# Fitting a helical minibinder to ribosome-binding factor A

This site on bacterial ribosome-binding factor A poses a problem of mixed chemistry. Its strands and helices place oily side chains beside charged groups and polar backbone atoms, so a binder has to cover the former without depriving the latter of partners.

Target sequence: MNNNKPYSRLERINNQILSIIGDAFIERMPSSEFGLLTISRVKVSSDLRNADIFYTVFNPQKTKKELNIAINKKRKFFRKILSIKMQTKNIPDLSFYYDDTFEYQNHLNELFKKINIK

Starting 63-residue minibinder: DEIEEYMEKLRIVFQAAIEELLEIFKEAGGDEKKQKKVQRAIQDYVTRYYQILDELEELAEEQ

The predicted pose of the binder on its target:
């Protein structure tokens, strides 16, 4: 009967960060300059000191390396947005990582097309 | 095996839907309000897809 797991608090914080930073991507990272940035996952450490933010991009306007550098240069700006919108004393440090899961699935699709295409 | 096949079907549907949303986003060029709405829909859809993948992966590991 133990439905109250420690993950529920961390999961709520993950979702808050995802929503806030997702909005910030939409408002502050123009798609004409970067491509359409989206957040796939957020993982906050159990001590709430760090948050890893995984993102992907559609119709990229920069290389993966250029995107990652540009986004991570703004991590203090994004952290400030979190501090304004979250009602917690402790705001985690942010690190942004390109999520290649979508590209990996696309690669498998291309392989399947080669096997099955007439 | 059955879960893996289901995940593949979900991926195909996800990719088709994303491609349609990206076309709508492109067609909304010049209409910033519409573009932001479509961008939010894309964000929400991507987020939900990864959540479903994580849930299915957990299910496969349980049995």
């Amino acid at each position: 009967m133990n439905n109250n797991k420690p993950y529920s608090r961390l999961e709520r914080i993950n979702n808050q960060i995802l929503s806030i930073i997702g909005d910030a991507f939409i408002e502050r990272m123009p798609s004409s300059e970067f491509g359409l940035l989206t957040i796939s996952r957020v993982k906050v450490s159990s001590d709430l000191r760090n948050a890893d933010i995984f993102y992907t991009v559609f119709n990229p306007q920069k290389t993966k390396k250029e995107l990652n550098i540009a986004i991570n240069k703004k991590r203090k700006f994004f952290r400030k947005i979190l501090s304004i919108k979250m009602q917690t004393k402790n705001i985690p440090d942010l690190s942004f990582y390109y999520d290649d899961t979508f590209e990996y699935q696309n690669h498998l699709n291309e392989l399947f097309k080669k096997i099955n295409i007439k | 095996d059955e879960i893996e096949e289901y995940m593949e079907k979900l991926r195909i549907v996800f990719q088709a839907a994303i491609e349609e949303l990206l076309e709508i986003f492109k067609e909304a060029g010049g209409d910033e309000k519409k573009q932001k709405k479509v961008q939010r829909a894309i964000q929400d859809y991507v987020t939900r897809y990864y959540q479903i993948l994580d849930e299915l992966e957990e299910l496969a590991e349980e049995q």

All structures and binding outcomes here were predicted by computer, and none came from an assay. Each candidate was made by substituting binder residues in the running best and was then compared with it.

## 1. R11E

The binder carrying R11E matched the starting design in predicted binding and was not kept. On binder helix 1, Arg11 had rested against target Gln105 and Asn109, hydrogen bonding to the latter. Glu11 only grazed target His107 and Leu111, and binder Thr47 lost a backbone hydrogen bond. The arginine's contacts therefore seemed dispensable.

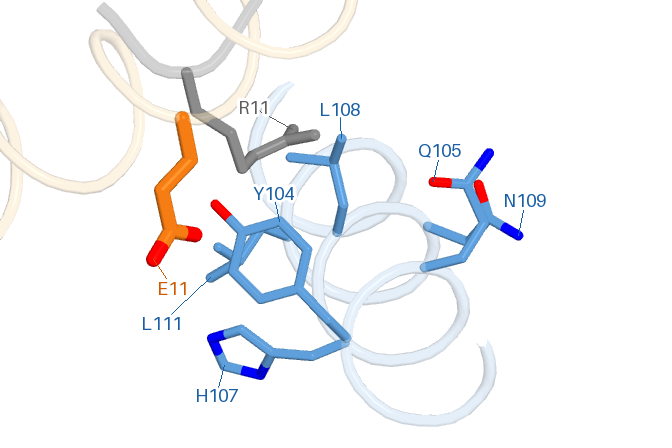
R11E near target Gln105, His107, Asn109 and Leu111, with the old side chain gray, the new one orange and target residues blue. Only one of the repeated predictions is pictured each time, with dashes for its possible hydrogen bonds; only those that persist from model to model count as bonds in the text.

## 2. Q43D

With Q43D, predicted binding deteriorated sharply. Gln43, on binder helix 2, had lain against target Thr38 and Ile39 and hydrogen bonded to the Ile39 backbone. The candidate could not be placed reliably. Aspartate is shorter and lacks an amide donor, so it probably could not serve that backbone while bringing a charge close to it.

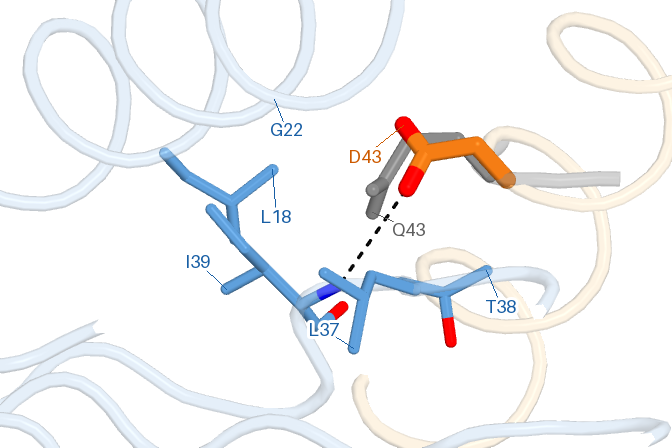
Q43D beside target Leu37, Thr38 and Ile39.

## 3. L22D

In the L22D variant, the modelled association was weaker than in the running best, and the binding geometry was uncertain. Leu22, on helix 1, had touched target Phe58. A short carboxylate next to that ring may have been costly to strip of water.

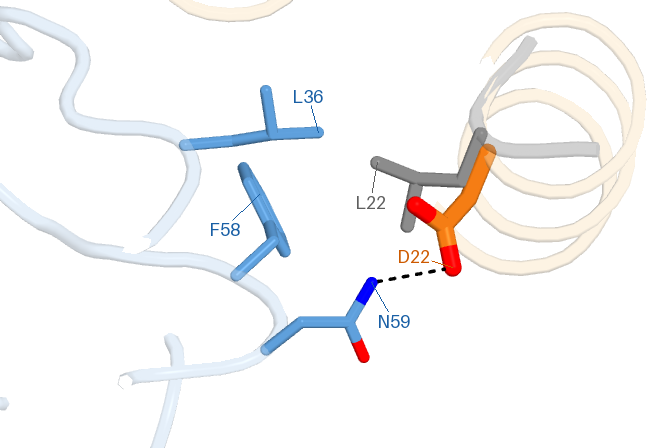
L22D near target Leu36, Phe58 and Asn59.

## 4. M7R

Predicted binding after M7R was better, and this candidate became the running best. Neither Met7 nor Arg7 touched the target consistently from helix 1, so direct contacts did not explain the gain.

Elsewhere, binder Arg40 gained a salt bridge to target Glu27, binder Tyr49 met target Phe102, and binder Tyr50 hydrogen bonded to target Asp99. Binder Gln15, Phe25 and Thr47 each lost an interaction, suggesting that the interface had resettled.

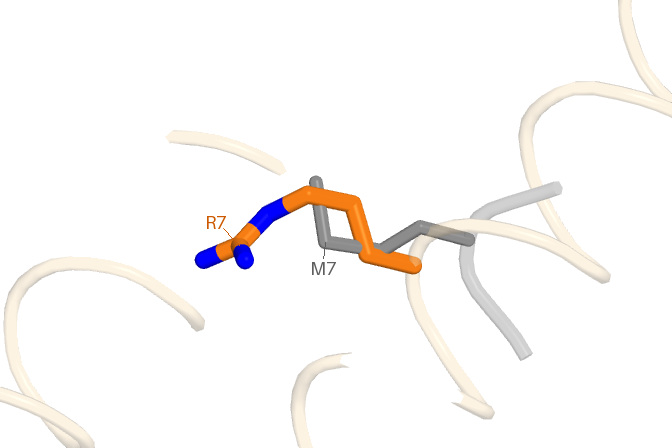
M7R, with no target residue near enough to draw.

## 5. R11T

The R11T candidate outperformed the running best in predicted binding and replaced it, retaining Arg7. Thr11 kept the arginine's contact with target Gln105, while binder Tyr50 settled against target Asp99. A compact, neutral side chain may have fitted beside the target helix more easily than a long, charged one.

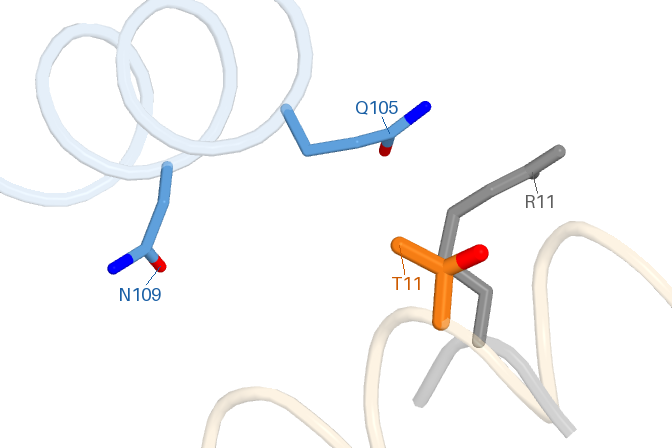
R11T beside target Gln105 and Asn109.

## 6. K36E/R40E/Y49D/D54L

For K36E/R40E/Y49D/D54L, computed binding fell steeply, and no dependable arrangement emerged. On helix 2, Lys36 and Arg40 had formed salt bridges with target Glu27, Tyr49 had touched target Phe102, and Asp54 had paired with target Arg41. The substitutions removed these charge pairs and aimed acids at an acidic patch. Repulsion was plausible, although no single change was isolated.

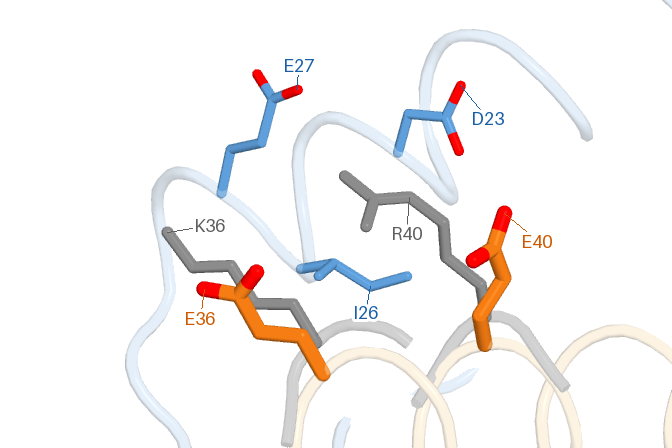
R40E and K36E facing target Asp23, Ile26 and Glu27.

## 7. Q15H/F25I/V46I/D54F

In the Q15H/F25I/V46I/D54F variant, predicted binding was much weaker, and its position on the target was unresolved. Gln15 had hydrogen bonded to the target's Gln105 backbone and Asn106, Phe25 had covered target Leu36, and Val46 had nestled among target Thr38, Ser40, Phe58 and Phe102. Crowding by Ile46 or loss of Asp54's salt bridge could have contributed, but the four effects were inseparable.

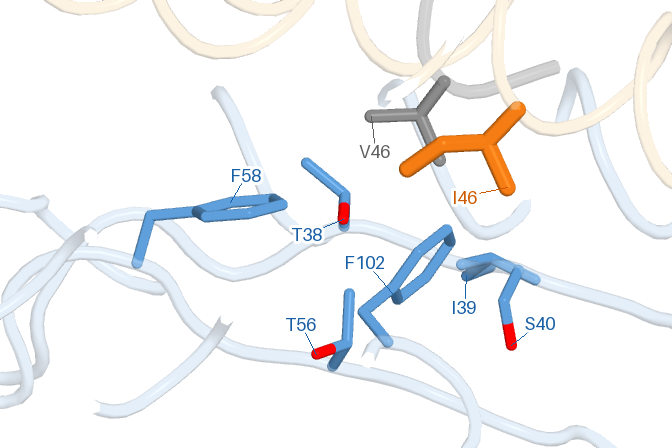
V46I among target Thr38, Ser40, Phe58 and Phe102.

## 8. Q39H

Modelled binding after Q39H surpassed that of the running best, so His39 joined Arg7 and Thr11. Like glutamine, this helix 2 histidine lay against target Ile26 and Leu36, but it added a hydrogen bond to the target's Leu37 backbone. Its ring apparently combined a flat packing surface with a well-placed polar nitrogen, even as binder Tyr50 eased away from target Asp99.

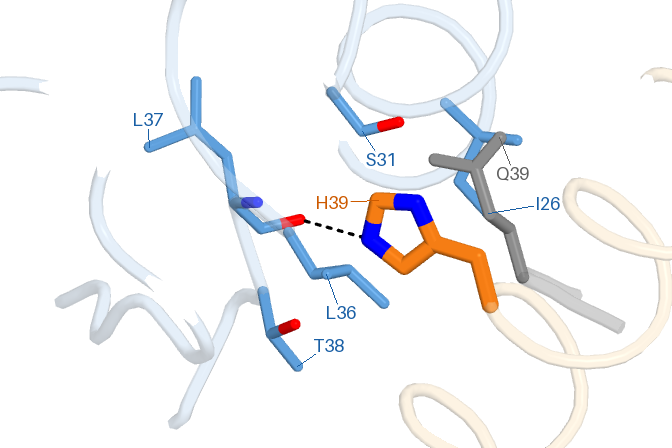
Q39H beside target Ile26, Leu36 and Leu37.

## 9. R40V/Q43I/T47W/Y50W

The binder carrying R40V/Q43I/T47W/Y50W fell far short of the running best in predicted binding and had no trustworthy placement. Val40 could not reproduce Arg40's salt bridge to target Asp23, nor Ile43 the glutamine's backbone hydrogen bond. Tryptophans added bulk where Thr47 had met target Leu18 and Tyr50 had met target Ser40, Arg41 and Phe102. Lost polar partners and crowding were both possible causes.

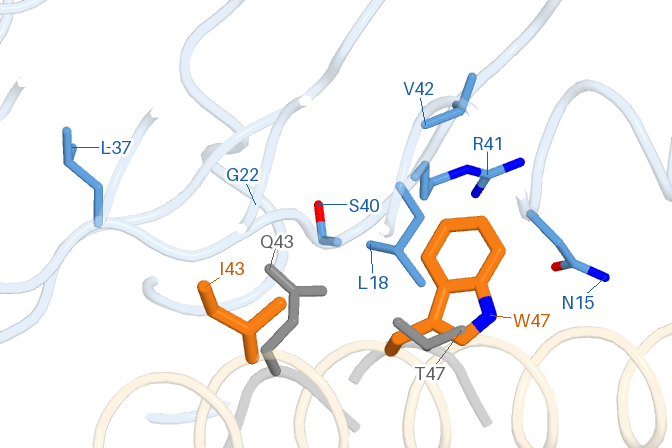
Q43I and T47W near target Leu18, Leu37, Ser40 and Arg41.

## 10. V46T

With V46T, predicted binding held steady, and the running best stayed. Val46 had touched target Thr38, Ser40 and Phe58, whereas the similarly shaped but more polar Thr46 kept only Thr38. New contacts from binder Thr11 to target Phe102 and binder Tyr50 to target Asp99 may have compensated.

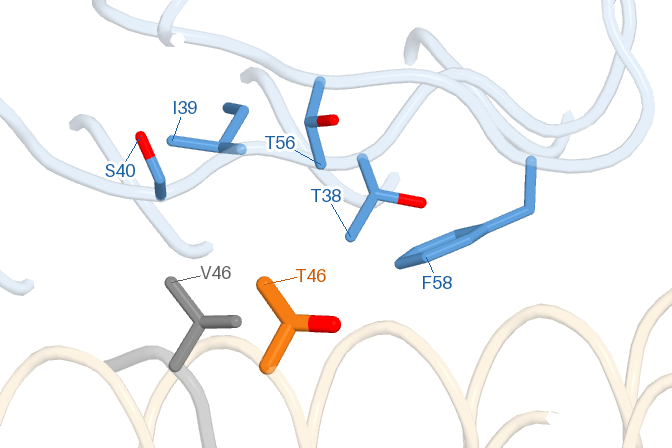
V46T near target Thr38, Ser40 and Phe58.

## 11. Q51T

In the Q51T variant, the modelled association was about as strong as in the running best, so Gln51 remained. That helix 2 residue had merely brushed target Asn15, and threonine made no lasting contact. There was apparently little to lose here.

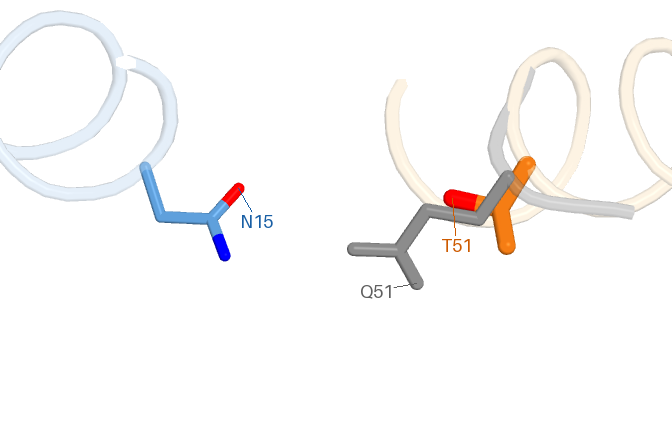
Q51T near target Asn15.

## 12. Y50F

Predicted binding after Y50F was on par with the running best, which was retained. Removing the hydroxyl ended the hydrogen bond to target Asp99. The ring still lay on target Ser40 and Arg41 and touched Thr101 in place of Phe102, suggesting that ring packing mattered more than the hydrogen bond.

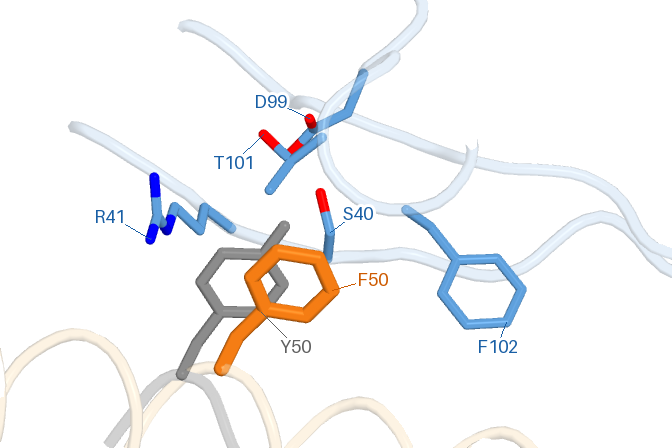
Y50F among target Ser40, Arg41, Asp99, Thr101 and Phe102.

## 13. I12E

The I12E candidate equalled the running best in computed binding and was set aside. Ile12, on helix 1, had no stable target contact, and Glu12 only skimmed target Asn109 and Lys113. Nearness to an opposite charge produced neither a salt bridge nor a clear benefit.

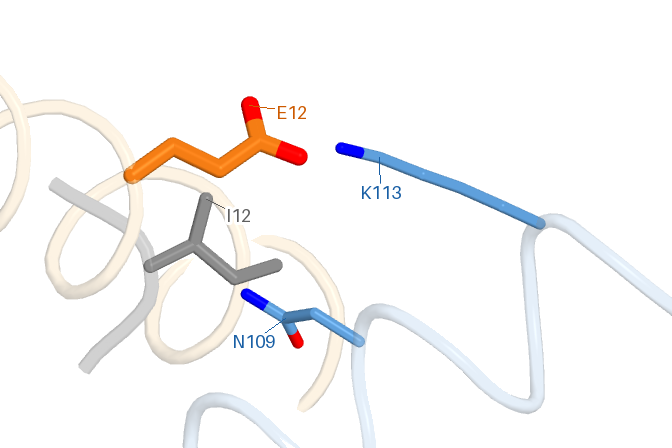
I12E near target Asn109 and Lys113.

## 14. F25L/K36M/D54E/E58R

For F25L/K36M/D54E/E58R, predicted binding declined. Leu25 still touched target Leu36. Met36 preserved the lysine's packing on target Ile26 and Glu27 but not its salt bridge, and Glu54 hardly engaged target Arg41, the aspartate's former partner.

Arg58 formed a salt bridge to target Glu11 from a previously uninvolved position, and binder His39 added packing on target Leu37. These gains may not have repaid the lost charge pairs, though no substitution was tested alone.

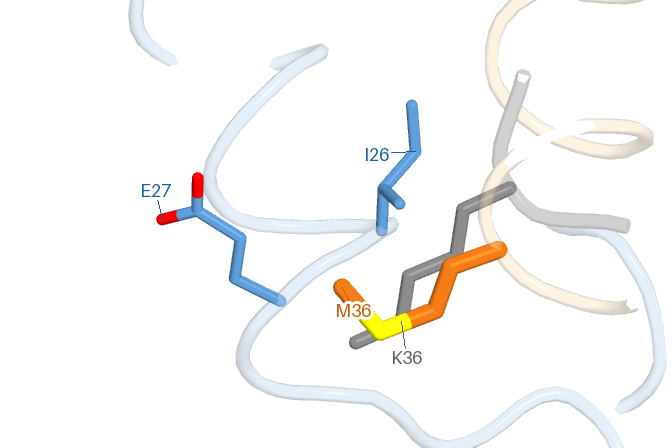
K36M beside target Ile26 and Glu27.

## 15. R40L/V46L/Y50H/E58N

In the R40L/V46L/Y50H/E58N variant, modelled binding was far weaker than in the running best. Leu40 kept contact with target Ile26 but lost the salt bridge to Asp23. Leu46 traded target Phe58 for Phe102, His50 barely reached the surface that tyrosine had covered, and position 58 stayed out of contact.

Binder Phe14 also left target Phe102. Lost charge pairing and ring packing together probably outweighed new contacts from binder His39 and Thr47.

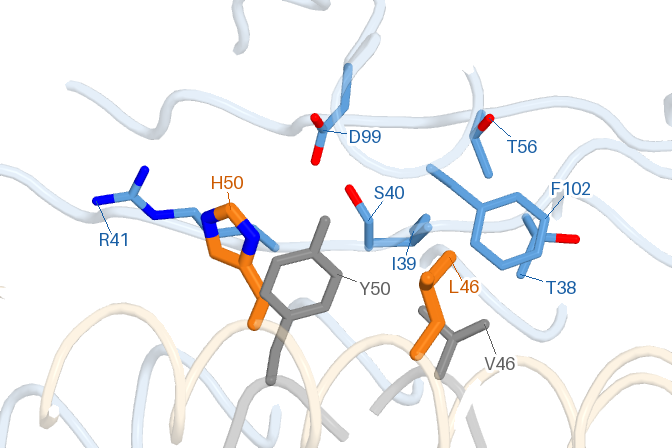
V46L and Y50H near target Thr38, Ser40, Arg41, Asp99 and Phe102.

## 16. D31S

Computed binding after D31S was level with the running best, and the change was dropped. Neither residue consistently reached the target from the loop between the binder's helices, which probably explained the indifference.

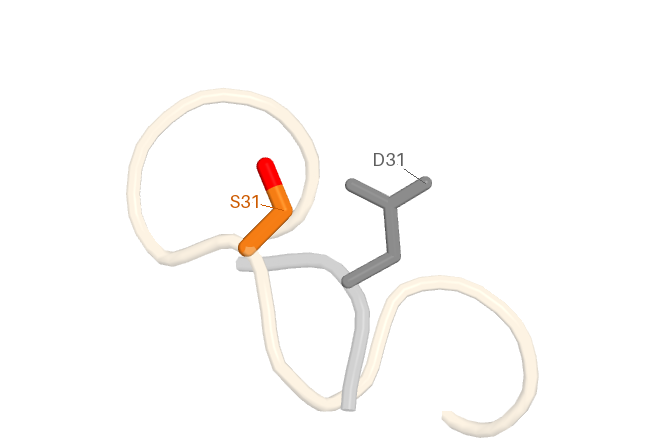
D31S, with no target residue within drawing distance.

## 17. E8A

The binder carrying E8A matched the running best in predicted binding and was not adopted. Glu8, on helix 1, had lacked a regular partner. Ala8 touched target Phe112, and its backbone hydrogen bonded to target Asn109. Extra contacts at this edge of the interface did not amount to an advantage.

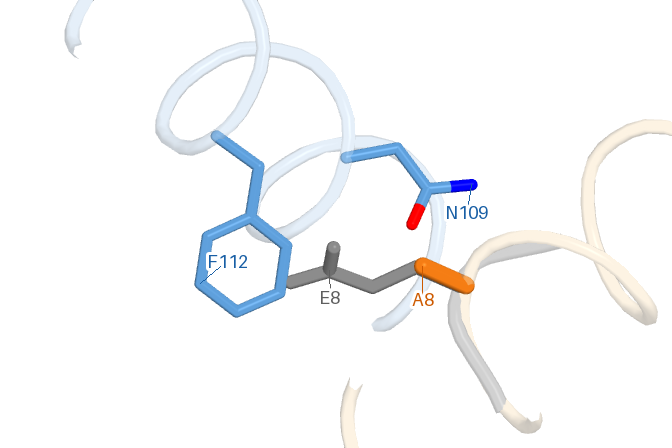
E8A near target Asn109 and Phe112, with the old binder superimposed on the new pose.

## 18. L10N/L22K/V46T/Y50F

With L10N/L22K/V46T/Y50F, predicted binding improved, and all four substitutions entered the running best. Position 10 remained out of contact. Lys22 met target Asn59, where leucine had touched Leu36 and Phe58. Thr46 kept only target Thr38, while Phe50 spread across target Ser40, Arg41, Asp99 and Thr101. Binder Phe14 gained contact with target Phe58, perhaps replacing the lost coverage.

V46T and Y50F had each been neutral alone, so the gain presumably involved the other substitutions or the combination. Unlike the earlier aspartate, lysine at 22 had a long chain that could hold its charge away from the oily surface.

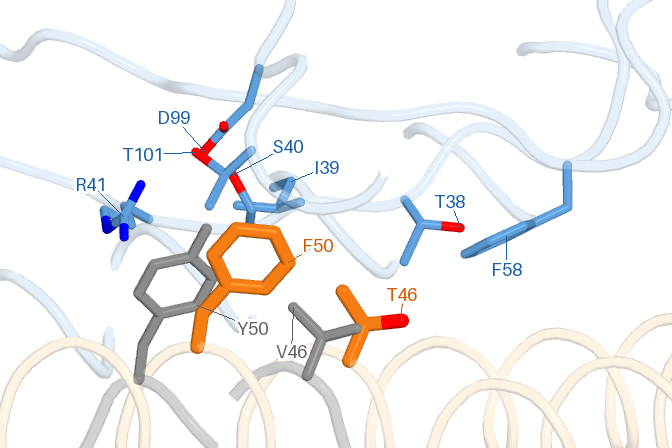
Y50F and V46T near target Thr38, Ser40, Arg41, Asp99 and Thr101.

## 19. I42M

In the I42M variant, predicted binding was comparable to that of the running best, so Ile42 stayed. On helix 2, methionine kept the isoleucine's contact with target Phe58 and also reached Leu36. Binder Thr11 and Lys22 gained contacts, but binder Arg7 lost a hydrogen bond it had by then formed with target Gln105. These changes may have cancelled out.

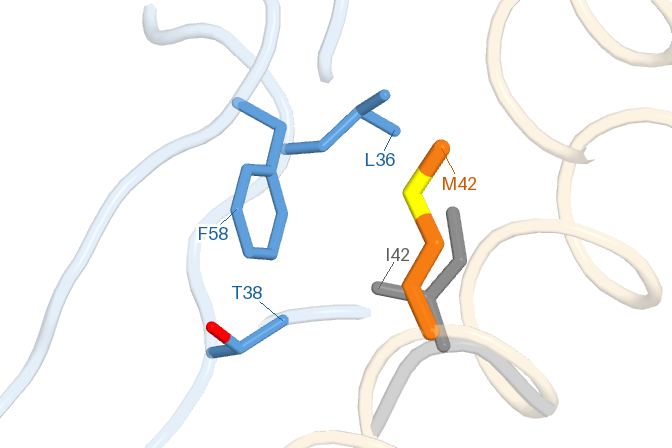
I42M beside target Leu36, Thr38 and Phe58.

## What this target wants from a binder

Candidate 18 was the overall best, carrying M7R/L10N/R11T/L22K/Q39H/V46T/Y50F. Its interface was modelled with confidence, and its predicted binding was far better than that of the starting design.

Final sequence: DEIEEYREKNTIVFQAAIEELKEIFKEAGGDEKKQKKVHRAIQDYTTRYFQILDELEELAEEQ

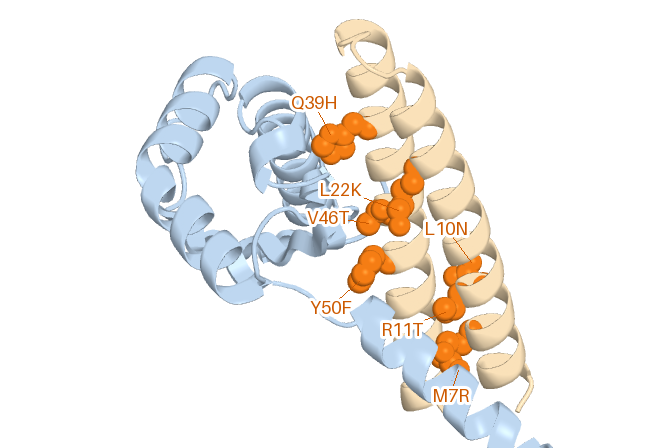
The whole final complex, with the target pale blue, the binder pale orange and side chains that differ from the start as orange spheres.

The predictions favored hydrophobic cover for the target's exposed oily residues. Binder Phe14, Ile18 and Ile42 met target Phe58, binder Phe14 and Tyr49 met target Phe102, and binder Phe25 met target Leu36. At binder position 50, either tyrosine or phenylalanine served against target Ser40 and Arg41.

They also favored precise polar partners. Binder His39 and Gln43 hydrogen bonded to the target's strand backbone at Leu37 and Ile39. Positive binder Lys36 and Arg40 faced the target's acidic Asp23 and Glu27 patch, and binder Asp54 paired with target Arg41, although the evidence for these charge pairs came from combined substitutions. Beside target Gln105, the preferred binder residues were a compact threonine at 11 and an arginine at 7, which ultimately hydrogen bonded to target Gln105 and Asn109.

The models disfavored aspartate at binder positions 22 and 43, along with combinations that removed salt bridges or enlarged the central side chains of helix 2. Position 46 accommodated small valine or threonine, while the peripheral substitutions at 8, 12, 31 and 51 made little predicted difference.